Engineer: The target is a proteasome beta subunit from Xanthomonadaceae: MTTLAFDGRLVAIDSQVTAGDLRYEEEKFYRTTDTTGRDLVVFGAGTTSHIQRAVRELSEGFDELTKGEYTILVVGLRDNPVAFYHDGLPLDLRRDFLVAGSGGAIALAAMKAGHNATEAVLMACSTDLYSGPPVQTYDTFNKRFLRKRT

The starting design is a 77-residue minibinder: QKYPPIDPNKSAKENVKSLIEWLAENGEDDFVEEIMEYAKREFLQDVKNPAAKLVLEVLIEAYPDKFPDDLKELIAQ

Modelled complex:
Amino acid sequence: MTTLAFDGRLVAIDSQVTAGDLRYEEEKFYRTTDTTGRDLVVFGAGTTSHIQRAVRELSEGFDELTKGEYTILVVGLRDNPVAFYHDGLPLDLRRDFLVAGSGGAIALAAMKAGHNATEAVLMACSTDLYSGPPVQTYDTFNKRFLRKRT
Amino acid sequence: QKYPPIDPNKSAKENVKSLIEWLAENGEDDFVEEIMEYAKREFLQDVKNPAAKLVLEVLIEAYPDKFPDDLKELIAQ
């Protein structure tokens, strides 16, 4: 389970993995390079093996991603610097806010109230049993991760 | 204005309720409806989604006329 949020500039994601009764910390983003040498950062909610396949397809220059149980946000594509895919399909980012995962409803409410993506995911982590700190934040304007939040 | 920070002395439901009440008073006219439609979609896609269920429970208490009876019954399970 994951909480992923985008506020138009910042991408924020939790770090909790839940497997049965076990909870542990892992990074829920991937760094890769496409066929033109462009660096991509991919943030994912859903089935890990499906997300990893989508990351591989992006790195190999696939025109279409394979369907699967996932939502991803991809930073660094030439023609769409911040791209959203759900179940392999690209979605139009006409909305001011983007959320995905188990804590998404809470994160959406927080961002609608004027909080940034990091604060929104922190709120989801305090409420959703399947989301947890630290919150990883990526600044899509400066193309770098910010200090982790707990 | 920002919503109040999460109060650690309140339950999760009480904190979500405060957020929704703040948005109803201070947010754009469609914000609560957008949250409502998102939470409905997430809950129907995964009926065990606890965050979507919690948000819907708060919204049903505040806006009972916005929800059909069959959805209210499903959420109450």

How does it sit?

Analyst: All structures and binding effects here are computed, not measured at the bench. Residues numbered above 77 are the target's, and the rest are the binder's unless I say otherwise.

The binder covers the target helix running from G104 to A113. L19, W22, L23, I35 and V55 meet its alanine-rich surface, Y38 lies across V99, G104, A105 and L108, and E34 forms a salt bridge with K112. The binder's N-terminal loop reaches H115, E119 and M123. This is our first template, the design a variant must beat to replace it.

Engineer: Say we engineer Y38W/V55W into the binder. Gain, loss, or no real change in binding?

Analyst: A large predicted loss. Both original residues touch A105, and the variant has no reliable pose. Two tryptophans may be too bulky there, though neither can be blamed alone.

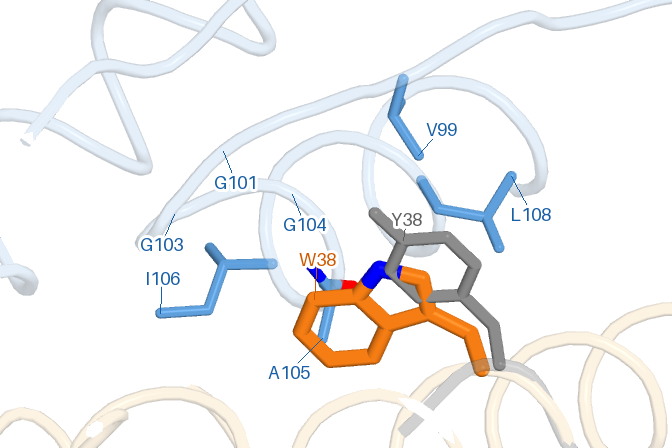
Y38W laid onto the template's pose near V99, A105 and L108, with the old side chain gray, the new one orange and target residues blue. In every panel, a dashed line is a polar contact in that particular model; some don't hold up in repeat predictions, and the text doesn't count them.

Engineer: I'm thinking about E34G. Worth it?

Analyst: Probably not; binding is predicted to fall. Glycine gives up the K112 salt bridge and only grazes L108. Its flexibility may also weaken the binder's second helix.

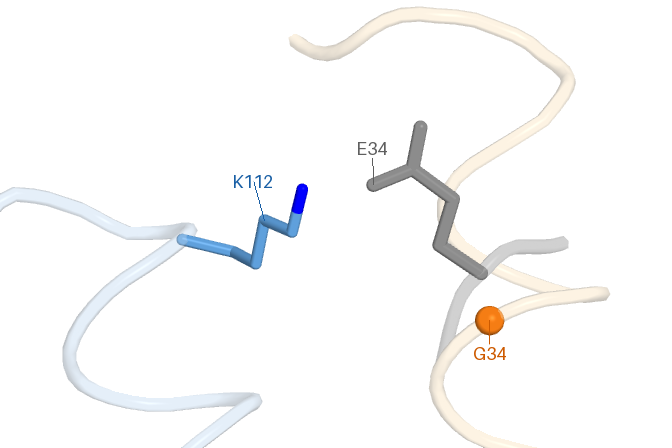
E34G beside target K112.

Engineer: How does Y3Q/Q45L change affinity?

Analyst: It is predicted to stay about the same. Loop residue 3 trades M123 for H115, while K2 loses H115 and E119. Position 45 goes from brushing H86 to no lasting contact. These peripheral contacts seem dispensable or replaceable.

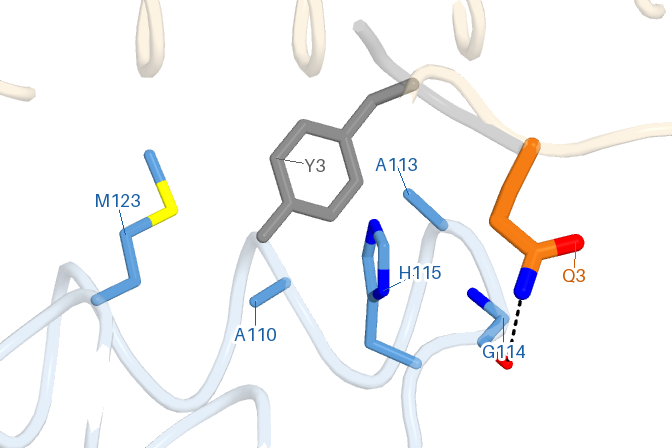
Y3Q near target H115 and M123.

Engineer: Say we put in N49M. Gain, loss, or neither?

Analyst: No real change is expected. Either side chain rests against S102 from a binder loop, and a new backbone hydrogen bond between Y3 and A113 brings no evident benefit.

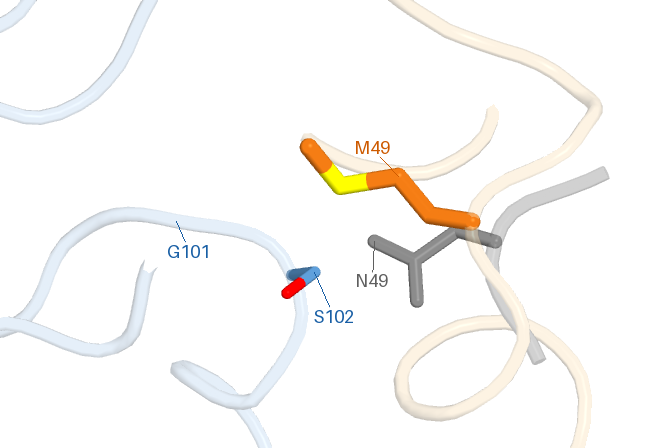
N49M beside target G101 and S102.

Engineer: Is A39I/A51R worth making?

Analyst: Probably not; modelled binding drops. I39 makes fuller contact with A105. In helix 3, A51 touches only I106, whereas arginine adds hydrogen bonds to S102 and S131 and a salt bridge with D128. The added contacts don't explain the loss, though confining a large charged group may be costly.

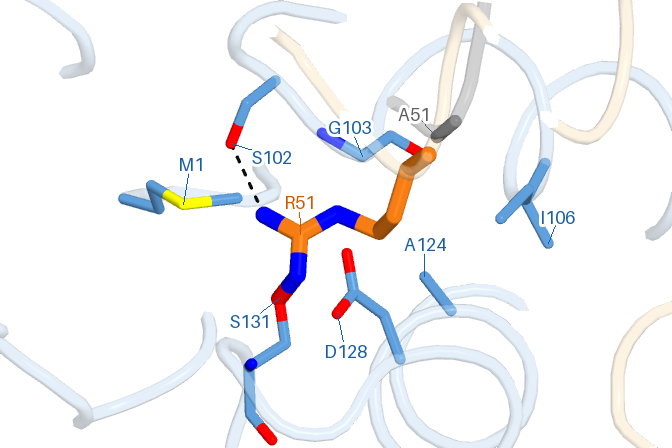
A51R among target S102, I106, D128 and S131.

Engineer: What does N15G/K40A do to affinity?

Analyst: It is predicted to rise, so this becomes the template. Neither helical position holds a target contact before or after. Elsewhere, Y3 and Y38 gain hydrogen bonds to the backbones of A113 and G101 respectively, A51 reaches D128, and F31 eases off K112. The benefit looks indirect and can't be assigned to either swap.

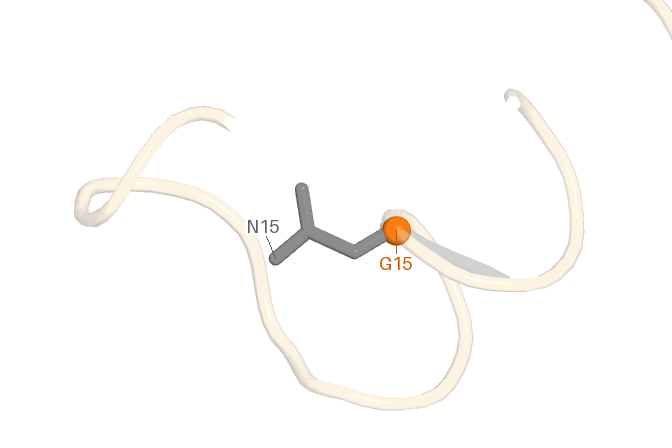
N15G, with no target residue close enough to draw.

Engineer: Suppose we add F31Y. Gain, loss, or no change?

Analyst: A computed loss. Tyrosine, in helix 2, leans on K112, which phenylalanine only skims. That closer contact doesn't account for the result.

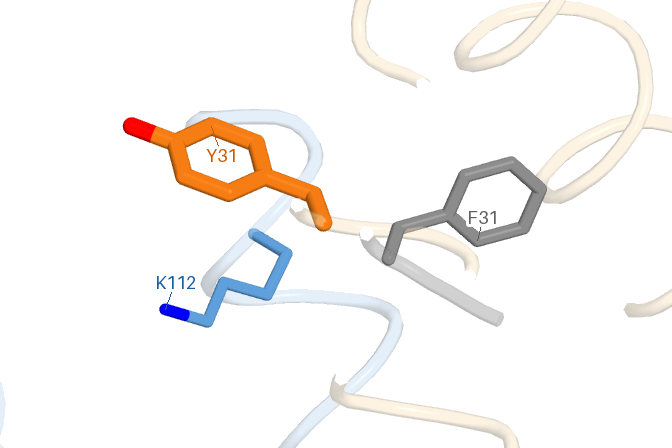
F31Y next to target K112.

Engineer: I'm considering F31K/A51S. Worth it?

Analyst: Probably, yes. A gain in binding is predicted, and both swaps join the template. K31 lies against K112 despite their like charges. S51 touches I106 and turns alanine's simple contact with D128 into a hydrogen bond. A small hydroxyl plausibly suits that spot, but neither swap is isolated.

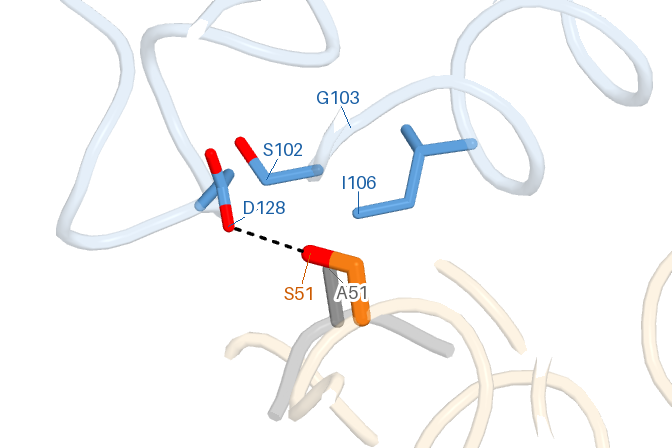
A51S near target S102, I106 and D128.

Engineer: How does E34G affect affinity on this template?

Analyst: It is again predicted to lower it. The K112 salt bridge disappears as before, which strengthens the case for glutamate here.

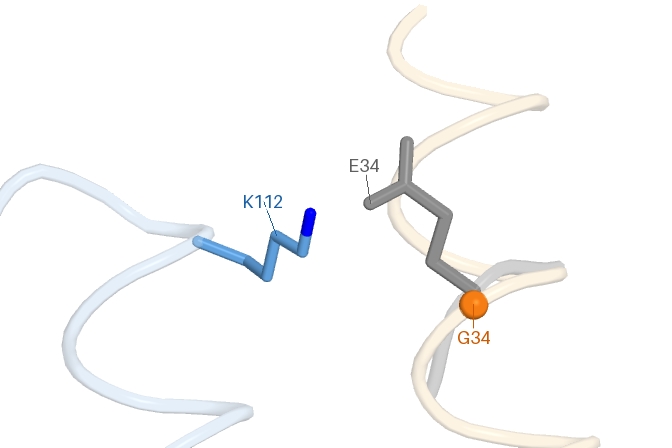
E34G and target K112.

Engineer: Say we make P5I/S51N. Which way does binding go?

Analyst: Sharply down, in the prediction. Loop position 5 loses a faint touch on M123. N51 keeps the I106 contact and D128 hydrogen bond and also bonds to the S102 backbone, so contacts offer little explanation. Asparagine may fit awkwardly, or the loop may need proline's stiffness.

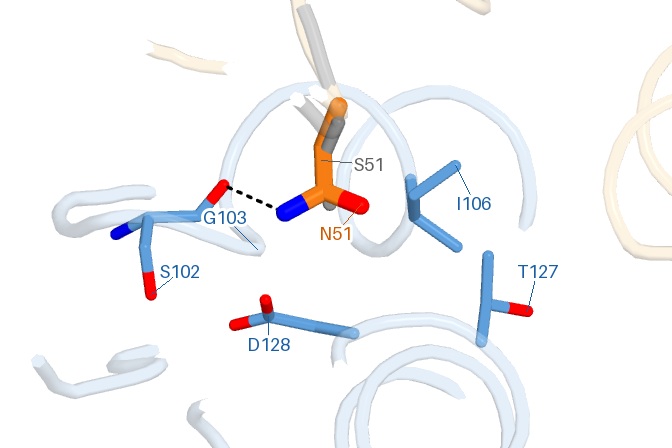
S51N near target S102, I106 and D128.

Engineer: Would Y3R/I35T be worthwhile?

Analyst: Probably not; weaker binding is expected. R3 pairs with E119, but K2 loses that same bridge, and tyrosine's contacts with A113 and M123 go. I35 spans L108, A109 and K112, while threonine keeps only A109. The loss of nonpolar coverage may be the cost.

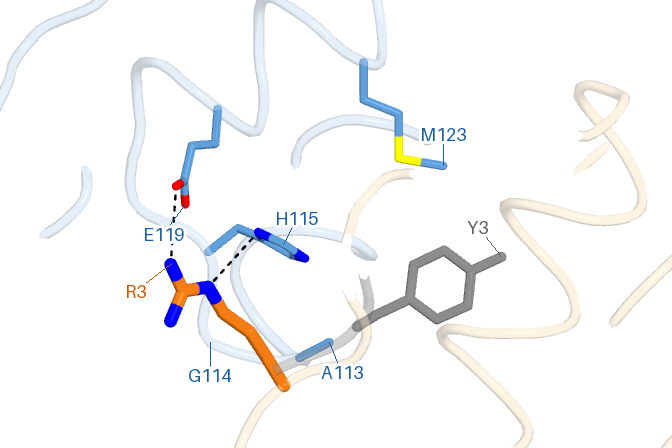
Y3R near target H115, E119 and M123.

Engineer: How does I35R/L54R change affinity?

Analyst: It is predicted to fall steeply, and no dependable bound arrangement emerges. L54 hardly reaches T127, but I35 sits centrally over L108 and A109, where a charge is plausibly hard to bury. Either arginine could contribute.

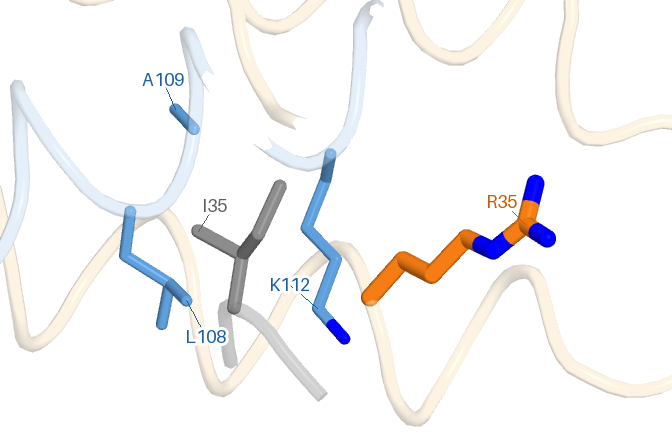
I35R laid onto the template's pose near target L108, A109 and K112.

Engineer: Say we introduce Y38Q alone. Gain, loss, or neither?

Analyst: A large computed loss. Glutamine still reaches V99, A105 and L108 but leaves G104, and new contacts from E42 to G104 and A105 don't compensate. This patch seems to favor a broad aromatic face over a narrow polar chain.

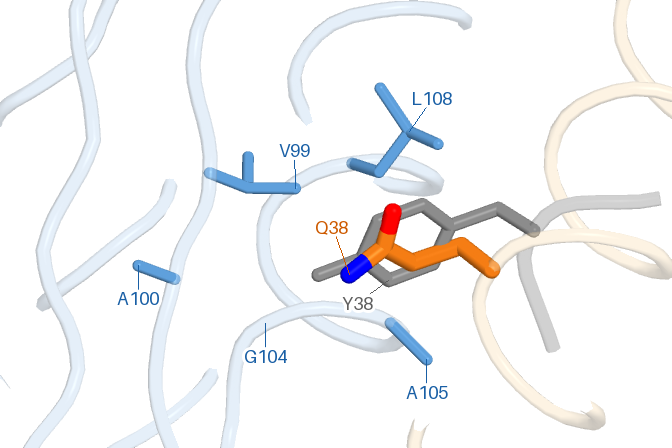
Y38Q among target V99, G104, A105 and L108.

Engineer: What about L23Y/I35V? Worth it?

Analyst: Probably not; predicted binding is far weaker. L23 touches A113 from helix 1, and tyrosine adds K112 plus hydrogen bonds to the A109 and A113 backbones. V35 keeps isoleucine's partners. Nothing there explains the drop, though extra bulk at 23 or less at 35 could spoil the fit.

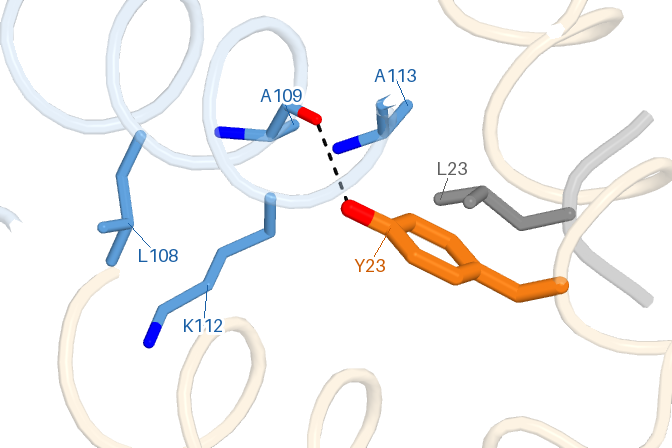
L23Y near target A109, K112 and A113.

Engineer: What happens to affinity with W22V/S51L?

Analyst: A large fall is predicted, and the binder can't be placed with confidence. Valine shrinks the side chain covering A113, and leucine cannot make serine's hydrogen bond to D128. Either might matter.

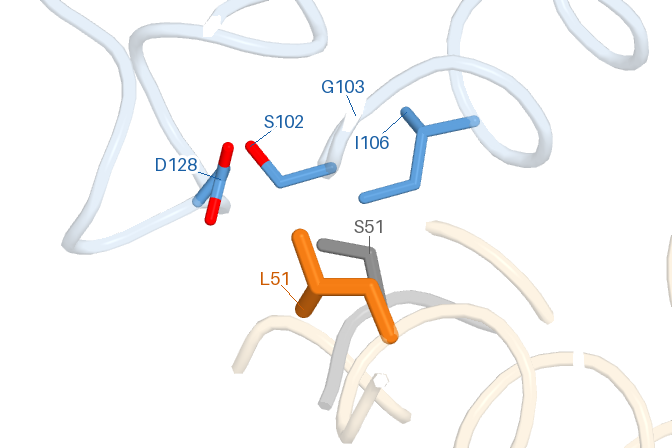
S51L near target I106 and D128.

Engineer: Say we engineer in L19M. Gain, loss, or no real change?

Analyst: A predicted gain, and it enters the template. From helix 1, leucine touches A109 and A113, while methionine reaches A110, A113 and M123. Its longer, flexible, nonpolar chain seems to suit the space between two target helices. Y3 also gains a hydrogen bond to the G114 backbone, although K2 loses its E119 bridge.

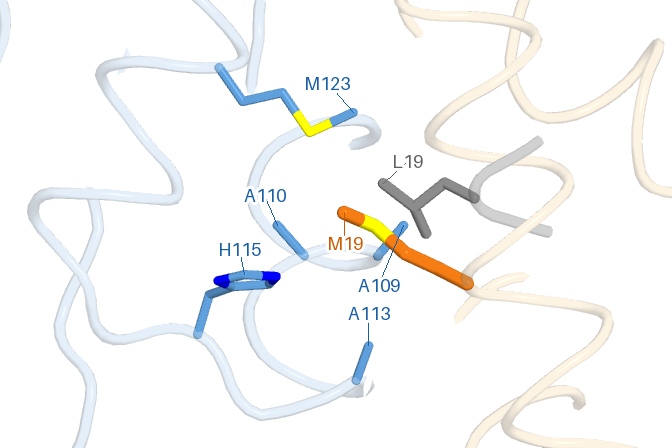
L19M among target A109, A110, A113 and M123.

Engineer: Is K31Y/E42T worth a try?

Analyst: Probably not; binding is expected to fall a long way. Residue 31 still meets K112, and position 42 loses only a glancing contact with G101, so the cause is unclear. Tyrosine at 31 also fares poorly in F31Y, but E42T may share the blame.

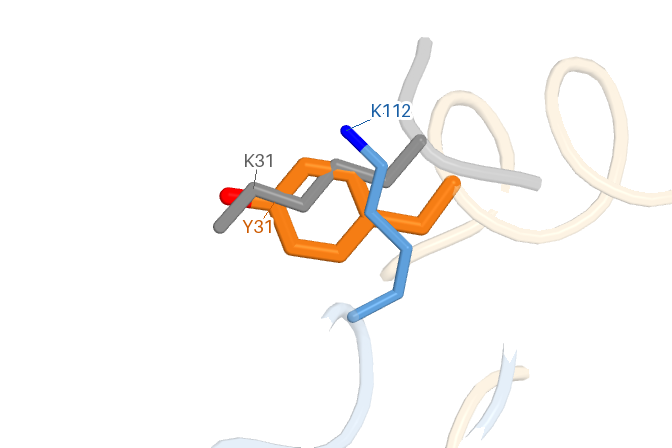
K31Y beside target K112.

Engineer: How does A12V/L71F change affinity?

Analyst: It is modelled as about unchanged, so the template stays. In helix 1, valine adds I106 and M123 to alanine's contact with T127, without evident reward. Position 71, in helix 4, remains off the interface.

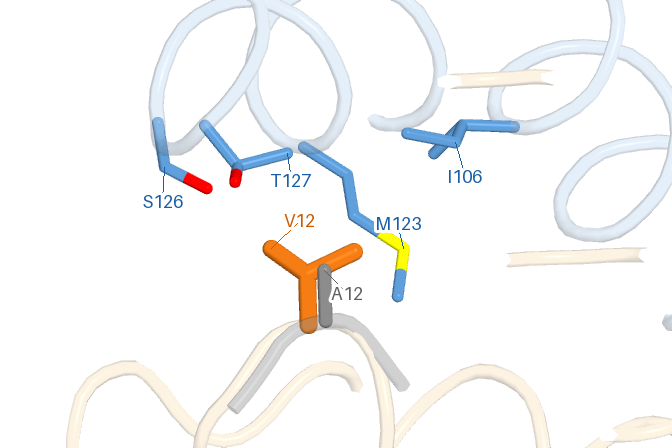
A12V near target I106, M123 and T127.

Engineer: Suppose we make I6V/E34I. Gain, loss, or neither?

Analyst: A predicted loss. The shorter V6 keeps M123 but lets go of H115 and E119, and neighboring loop contacts rearrange. I34 touches K112 but cannot pair with its charge. That agrees with E34G, although both swaps may count.

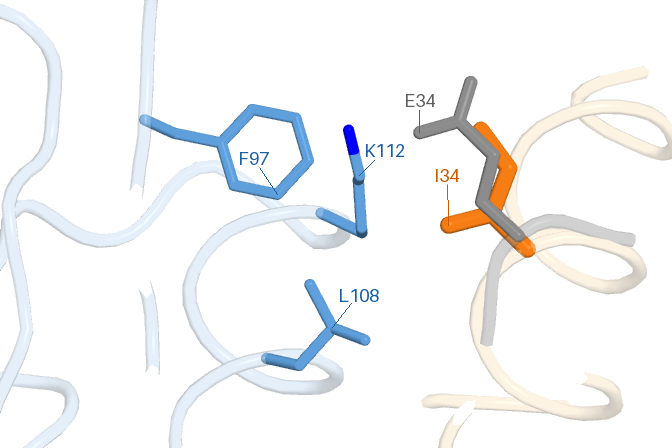
E34I near target F97, L108 and K112.

Engineer: Which design comes out best?

Analyst: The one carrying N15G/L19M/F31K/K40A/A51S. It has a confidently modelled interface and is predicted to bind far better than the start: QKYPPIDPNKSAKEGVKSMIEWLAENGEDDKVEEIMEYAAREFLQDVKNPSAKLVLEVLIEAYPDKFPDDLKELIAQ

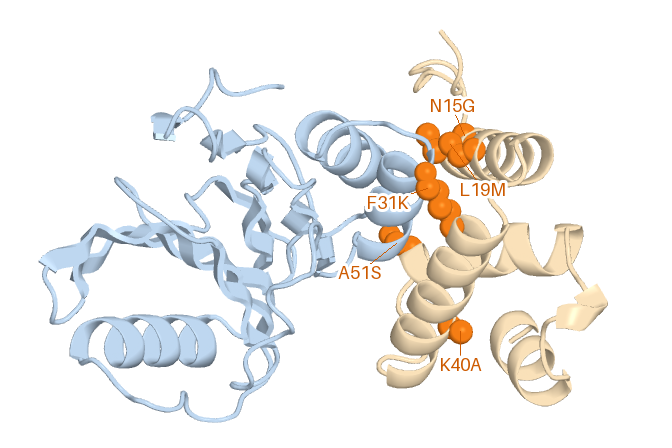
The final complex, with the target pale blue, the binder pale orange and side chains that differ from the start as orange spheres.

Engineer: So what does this target want from a binder?

Analyst: The predictions favor closely fitted nonpolar coverage of its alanine-rich helix. Single swaps support tyrosine at 38 over V99, G104, A105 and L108, methionine at 19 reaching A110 and M123, and glutamate at 34 pairing with K112. Paired swaps suggest, less firmly, keeping isoleucine at 35 and a small residue such as serine at 51, which in the final design touches I106 and hydrogen-bonds to the S102 backbone. W22, L23 and V55 complete the nonpolar face, while Y3 and I6 hold the loop near H115.

They disfavor tyrosine at 31 and variants with polar or charged residues at 35 or added bulk at 23, 38, 51 or 55. Extra contacts alone are a poor guide, since several variants gain them with no predicted gain in binding.